The target is the Activator of Hsp90 ATPase homologue 1/2-like C-terminal domain-containing protein of Phaeocystidibacter marisrubri: MEFTIETKLPASPDDVFDAWLSSEKHSAMTGSPAHVSAEVGGRFHAWNQYISGTNLEIDRKTRILQAWRTTDFKQKTEDSLVEITFQKSGEGCLVTIHHSHLSSDGAKYKKGWEDYYFDPMERYFLSL

The starting binder is a nanobody (VHH): QVQLQESGGGLVQAGGSLRLSCAASGSVGGINVMGWYRQAPGKQRELVAHSTLGGITKYADSVKGRFTISRDNAKNTVYLQMNSLKPEDTAVYYCNAELRRFLEPPEDYWGQGTQVTVSS

Computed backbone of the complex, before any changes:
């Protein structure tokens, strides 16, 4: 299955992009430990190792493609794909997430992105 | 499981200062909020101050300008600097840690409490 969601954040695209690929800032935004490589082929973990994956493509400051899984994925299930884009929108950033190659039980992640990423990210950037 | 160890309470004269510390140990991953609550005899436990992993702070109105919360994420430790103490600040001070997990409700952990007594 697949879905696309978006949100507008009160920060520049560069700041949001950099925060996504920063262990310190990614952790601060979500309120849970993350360890993130900023390199193509690099590994990442988020939400105290519940989420993990690999950076597949990085288009500087505009787009990230990640192989993505959680501990709820079965051993034989291939990683899903998360494509994140960052576009200037007024004084802020339009963040778009396209999540694909999900199993049928992957619908829960749509609400997960909204409640556990978009909402806390907005609060984080507003506090800066 | 998270264990919280508080220190720094004691007896102090009005106008004085104290610094409380609380160190978290055990399964400390996922702690979003660390902070301090207090409970005076015959009263309900109330928030004093808290700090998120991202550095967002909140203070009770009664302590604003006098108390400062800070957090050392590398040590999983939160501090409360209490200045210009008043007799009404007398209470047991409890450390709190909120553990957040993806797609699950948050869970709270509490320290044993440390007594702060402010004499007039």
């Amino acid at each position: 299955m697949e879905f696309t969601i978006e949100t507008k954040l009160p920060a520049s695209p560069d700041d949001v992009f950099d925060a996504w690929l920063s262990s310190e800032k990614h952790s601060a935004m979500t309120g849970s430990p993350a360890h993130v490589s900023a390199e193509v082929g690099g590994r990442f973990h988020a939400w105290n190792q519940y989420i993990s994956g690999t950076n597949l493509e990085i288009d500087r400051k505009t787009r990230i493609l990640q192989a993505w899984r959680t501990t709820d994925f079965k051993q034989k299930t291939e990683d899903s794909l998360v494509e994140i884009t960052f576009q200037k929108s007024g004084e802020g950033c339009l963040v778009t997430i396209h999540h694909s190659h999900l199993s049928s039980d992957g619908a829960k992640y749509k609400k997960g992105w909204e409640d556990y990423y978009f909402d806390p990210m907005e609060r984080y950037f507003l506090s800066l | 499981q998270v264990q919280l160890q508080e220190s720094g309470g004691g007896l102090v004269q009005a106008g004085g200062s104290l610094r409380l510390s609380c160190a978290a140990s055990g399964s400390v991953g996922g702690i979003n909020v660390m902070g301090w609550y207090r409970q005076a005899p015959g009263k309900q436990r109330e928030l004093v101050a808290h700090s998120t992993l991202g550095g967002i702070t909140k203070y009770a109105d009664s302590v604003k300008g006098r108390f400062t919360i800070s957090r050392d994420n590398a040590k999983n430790t939160v501090y409360l600097q209490m200045n210009s103490l008043k007799p009404e600040d007398t209470a047991v001070y409890y450390c709190n840690a909120e553990l957040r997990r993806f797609l699950e409700p948050p869970e709270d952990y509490w320290g044993q409490g440390t007594q702060v007594t402010v004499s007039s």

Residues are numbered sequentially along each chain, without an antibody numbering scheme. The site includes an aromatic patch, formed by target W47 in a loop, Y50 and I51 in a strand, and the helical residues Y109, G112, Y116 and Y117. In the starting binder's CDR3, F102 lies against this patch, L103 meets target K108, Y109 and Y116, and R100 sits near the like charge of target R123. Binder N32 in CDR1 and L53 in CDR2 touch a separate target loop around G31.

All complexes described here are computed models, and all binding outcomes are predictions drawn from them, not measurements.

## Design 1: L103Y

If the binder is given L to Y at position 103, it will likely bind the target worse than the starting design. Leucine lies against target K108, Y109 and Y116, whereas the tyrosine variant cannot be placed reliably. Its size or its polar hydroxyl may be unwelcome, and the starting design remains the current lead.

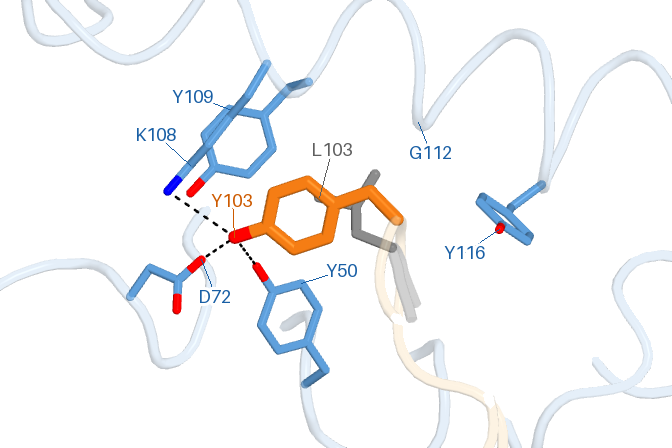
L to Y at position 103, with the old side chain in gray, the new one in orange, and target residues including K108, Y109 and Y116 in blue. The close-ups each come from a single predicted structure, whose polar contacts are dashed; a bond that most other predictions lack is treated as absent in the text.

## Design 2: F102W

F to W at position 102 is predicted to render the binder more potent. Tryptophan keeps the phenylalanine's contacts and also reaches target W68 and W113, although binder L103 no longer rests on target Y116. The larger indole probably fills the aromatic patch more completely. This design becomes the current lead.

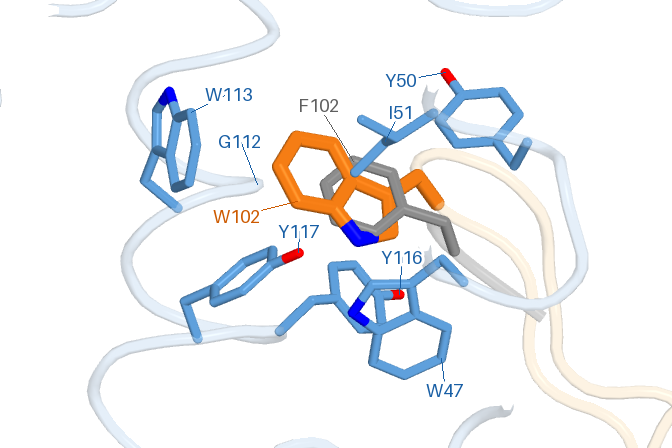
F to W at position 102, among target W47, Y50, W113, Y116 and Y117.

## Design 3: G30S

What G to S at position 30 does to predicted binding is reduce it sharply. This CDR1 glycine only grazes target P33 and N48, and the serine variant has no dependable model. Such light contact does not explain the loss; the loop may need a backbone conformation that glycine adopts most easily. The glycine stays.

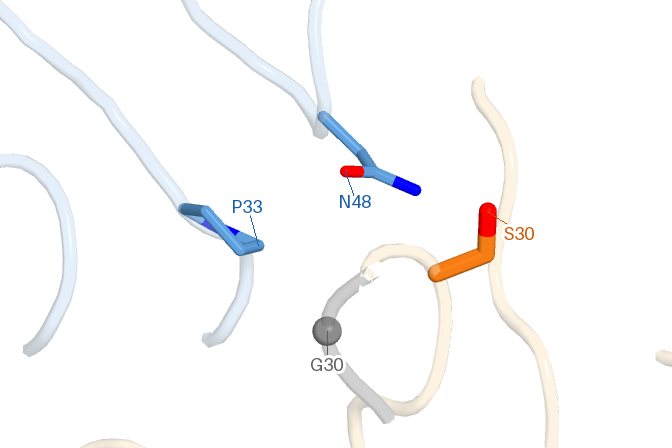
G to S at position 30, overlaid on the earlier design's pose beside target P33 and N48.

## Design 4: I56F

The mutant with I to F at position 56 is expected to bind far less avidly than the current lead. In CDR2, isoleucine rests against the helical target residues R123 and Y124. With phenylalanine the binder's placement becomes uncertain, perhaps because a rigid ring needs more room than this surface allows. The mutation is dropped.

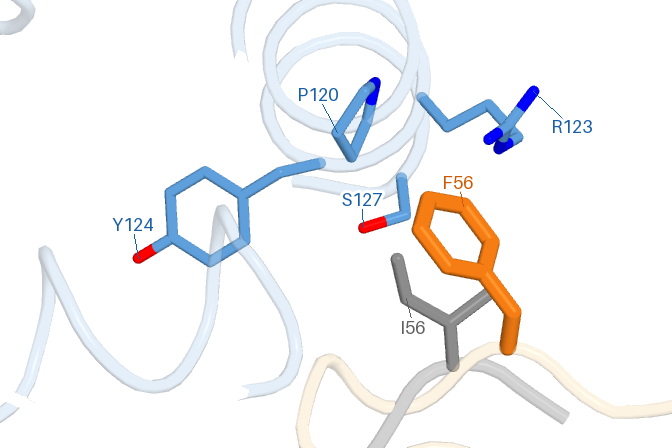
I to F at position 56, near target P120, R123, Y124 and S127.

## Design 5: G29A

After G to A at position 29, the modelled interface is plausibly much less stable. This CDR1 glycine makes a backbone hydrogen bond to target N48, and no trustworthy complex emerges with alanine. Even a methyl group may crowd or reshape the loop, and the current lead is unchanged.

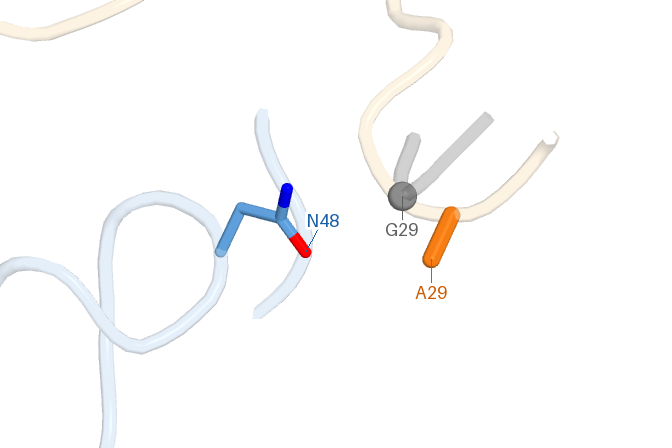
G to A at position 29, beside target N48.

## Design 6: R101Y and W102L

The computed verdict on R to Y at position 101, together with W to L at position 102, is greatly reduced binding. Binder R101 only brushes target Y116, while W102 spans the aromatic patch. The double mutant finds no convincing orientation and is discarded. Loss of the indole is a likely cause, but the effects of the two mutations cannot be separated.

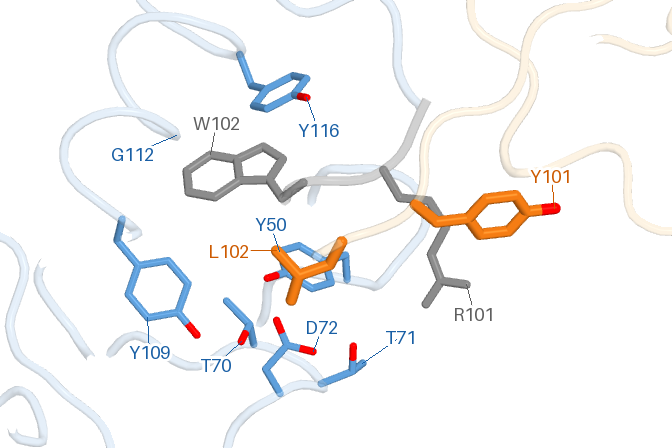
R to Y at position 101 and W to L at position 102, overlaid on the earlier design's pose near target Y50, Y109 and Y116.

## Design 7: L53R and I56V

Given L to R at position 53 and I to V at position 56, the binder is predicted to bind far better. Both CDR2 positions keep their partners: arginine lies along target G31, S32 and P33, and valine against target R123 and Y124. The contacts therefore do not explain the gain.

Arginine's long chain and polar tip may suit the target loop, and valine preserves a branched hydrophobic shape with less bulk, but neither can be credited alone. Both pass into the new current lead.

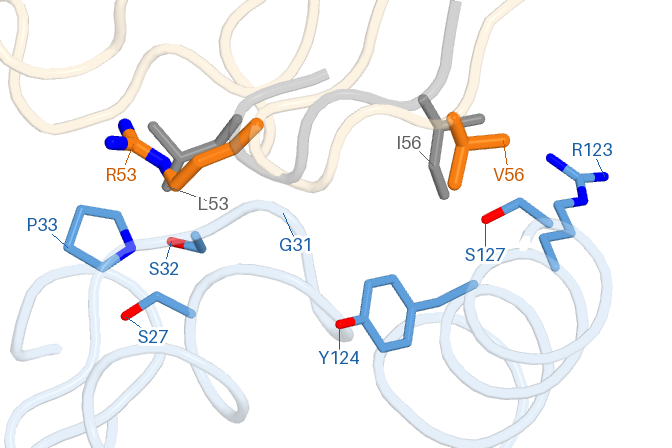
L to R at position 53 and I to V at position 56, with target G31, S32, P33, R123 and Y124.

## Design 8: G29K and N32Q

G to K at position 29 with N to Q at position 32 is expected to render the binder much less potent. In the current lead, G29 skims target P33 and N48, and N32 hydrogen bonds to the backbone of target G31. The variant's binding geometry is unresolved. Lysine may distort CDR1, or the longer glutamine may overshoot that backbone partner. Neither mutation is kept.

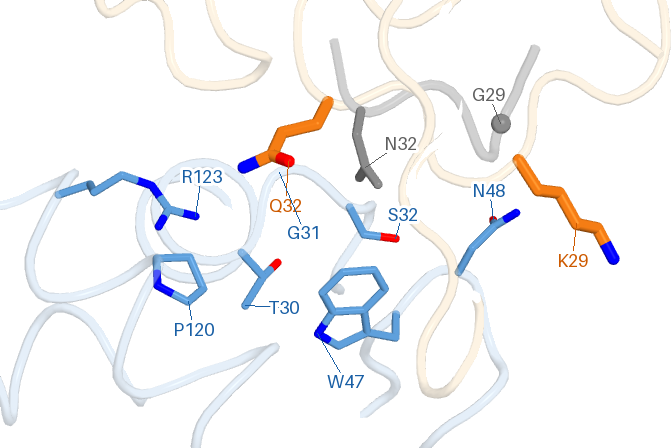
G to K at position 29 and N to Q at position 32, with target T30, G31, W47 and N48.

## Design 9: L103F

Relative to the current lead, L to F at position 103 improves predicted binding. Phenylalanine retains leucine's contact with target K108 and its backbone hydrogen bond to target Y116, and adds contact with target Y109 and G112. Elsewhere, binder N32 gains a hydrogen bond to the backbone of target T30 and settles against target G31, while binder W102 loses touch with target W113.

A flat, nonpolar ring seems to fit against this helix, where glycine leaves room. That suggests the hydroxyl is the difficulty in design 1, although the backgrounds differ. This design becomes the current lead.

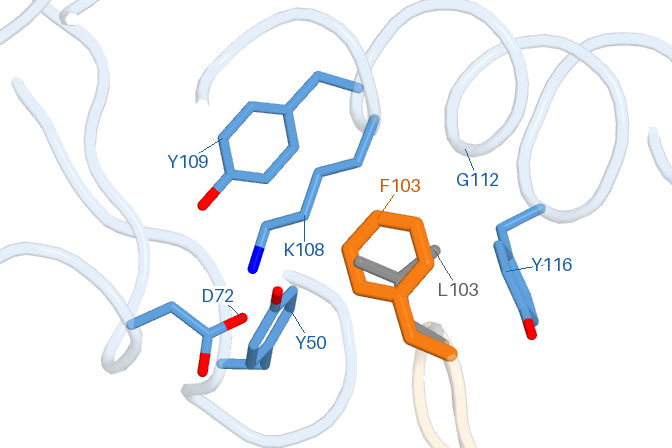
L to F at position 103, beside target K108, Y109, G112 and Y116.

## Design 10: R100F

By prediction, the mutant with R to F at position 100 should bind far less avidly than the current lead. The arginine lies against target W47 and Y116, close to the positive charge of target R123. Phenylalanine removes that apparent repulsion, yet yields no credible complex. Arginine's flexible reach may be worth more than its charge costs, and it is retained.

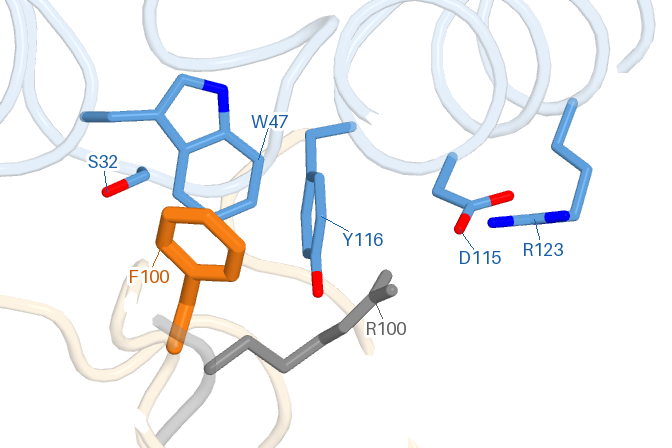
R to F at position 100, overlaid on the earlier design's pose with target W47, D115, Y116 and R123.

## Design 11: F103I

The predicted interface after F to I at position 103 is much less stable. Phenylalanine covers target K108, Y109 and G112, whereas the isoleucine variant cannot be positioned with any certainty. Since leucine is tolerated in earlier designs, branching next to the backbone may be a problem beyond the loss of the ring. Phenylalanine stays.

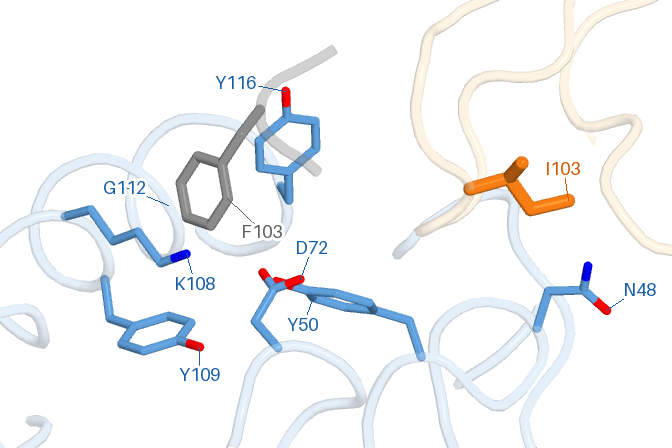
F to I at position 103, overlaid on the earlier design's pose near target K108, Y109, G112 and Y116.

## Design 12: N32H and F103Y

For N to H at position 32 with F to Y at position 103, the predicted verdict is severely reduced binding. Binder N32 hydrogen bonds to the backbone of target T30 and G31, and F103 lies along the helix around target Y109. No reliable arrangement is found for the variant, which is set aside. The result agrees with tyrosine's showing in design 1, but histidine could also disrupt the hydrogen bonds.

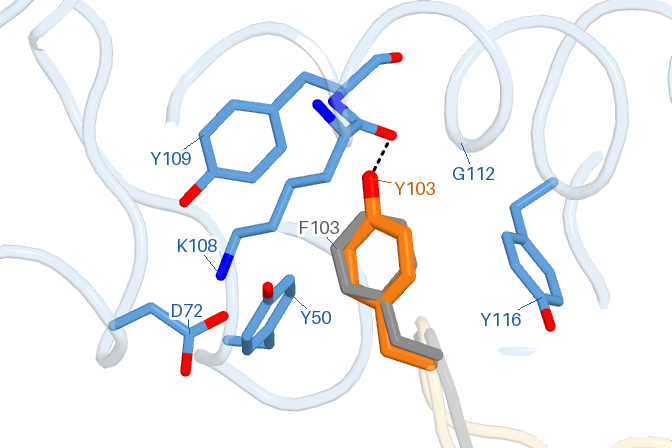
F to Y at position 103, with target Y50, K108, Y109 and Y116.

## Design 13: R53N

If the binder receives R to N at position 53, it is expected to bind far worse. Arginine stretches across target S27, G31, S32 and P33, while asparagine reaches only G31. Binder V56 also parts from target R123 and Y124, and binder N32 loses its hydrogen bond to target T30. A new contact between binder F103 and target Y116 does not compensate.

Leucine also covers more of this loop than asparagine does, so reach and hydrocarbon surface may help seat CDR2. The current lead keeps arginine.

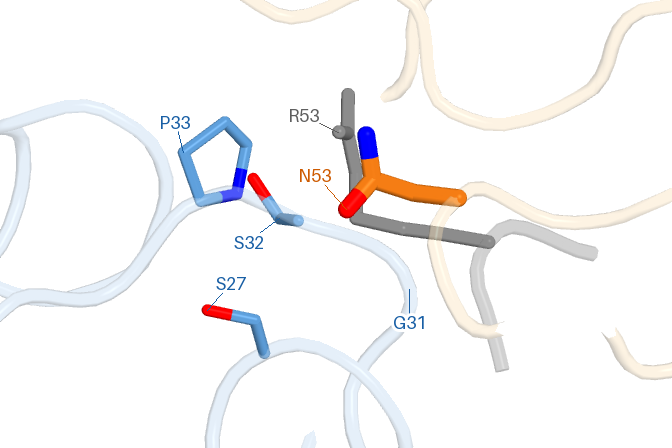
R to N at position 53, beside target S27, G31, S32 and P33.

## Design 14: W102F

W to F at position 102 renders the binder far less potent in the prediction. The smaller ring keeps most of the aromatic patch but loses target Y109. Binder F103 gains contact with target Y50, yet binder N32 loses its hydrogen bonds to target T30 and G31, and binder R53 leaves target G31.

This reversal agrees with design 2 and suggests that the indole helps position the other binding loops as well. Tryptophan is retained.

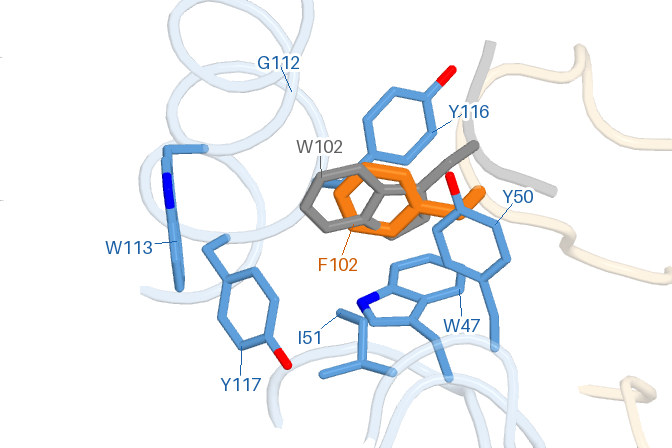
W to F at position 102, among target W47, Y50, I51, Y116 and Y117.

## Design 15: F103R

What F to R at position 103 does to computed binding is reduce it greatly. Phenylalanine contacts target K108, Y109 and G112, with a backbone hydrogen bond to target Y116; the arginine variant has no well-defined placement. A positive charge beside target K108 and the loss of a nonpolar face could both contribute. The current lead stands.

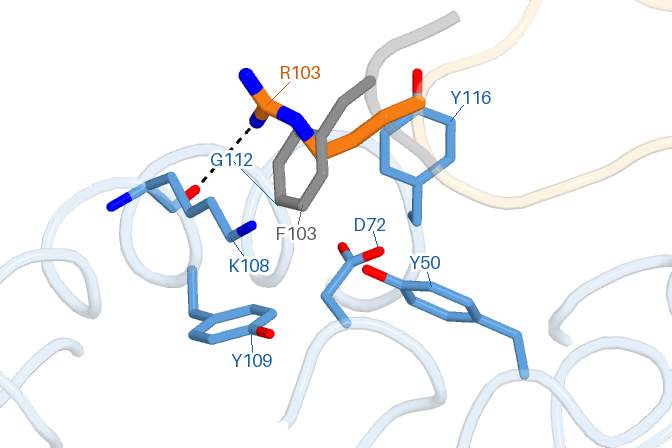
F to R at position 103, near target D72, K108, Y109 and Y116.

## Design 16: G54W and W102V

The mutant with G to W at position 54 and W to V at position 102 is predicted to bind much less avidly than the current lead. Binder G54 in CDR2 lightly touches target A28 and Y124, and W102 occupies the aromatic patch. The variant cannot be modelled convincingly in a complex and is not kept. Tryptophan may crowd position 54, valine may underfill the patch, or both.

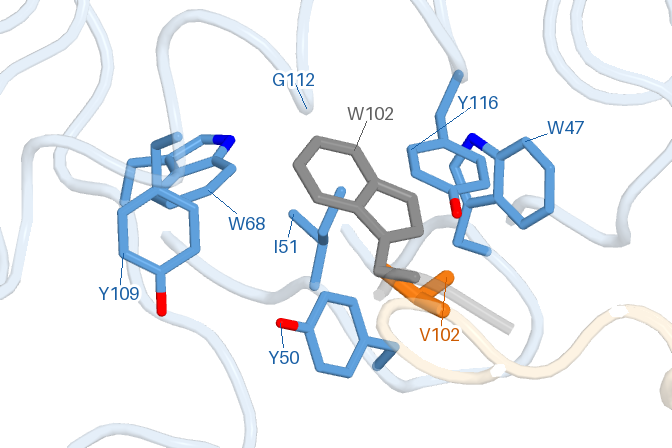
W to V at position 102, overlaid on the earlier design's pose among target W47, Y50, Y109 and Y116.

## What the target wants

The best binder overall is design 9, which is predicted to bind far better than the start and has a confidently modelled interface. It carries L to R at position 53, I to V at position 56, F to W at position 102 and L to F at position 103.

Its sequence is: QVQLQESGGGLVQAGGSLRLSCAASGSVGGINVMGWYRQAPGKQRELVAHSTRGGVTKYADSVKGRFTISRDNAKNTVYLQMNSLKPEDTAVYYCNAELRRWFEPPEDYWGQGTQVTVSS

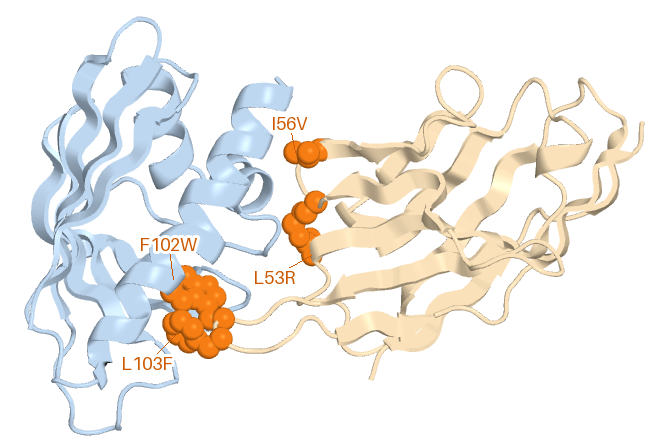
The whole final complex, with the target in pale blue, the binder in pale orange, and side chains that differ from the start as orange spheres.

The predictions favor an aromatic pair in the binder's CDR3. Position 102 does best with tryptophan, spread across target W47, Y50, I51, Y109, G112, Y116 and Y117. Position 103 does best with phenylalanine against target K108, Y109 and G112, with leucine the next choice. Beside them, binder R101 makes a backbone hydrogen bond to target Y116, and binder R100 is preferred to phenylalanine despite the nearby like charge.

Around this core, the predictions favor a long side chain at binder position 53, with arginine lying along target G31 to P33, and a compact aliphatic one at position 56, against target R123 and Y124. Binder N32 supplies hydrogen bonds to the target backbone, though it is never mutated alone.

They disfavor replacing the binder's glycines at positions 29 and 30, even with small residues, and they disfavor asparagine at 53, phenylalanine at 56, a smaller side chain at 102, and tyrosine, isoleucine or arginine at 103.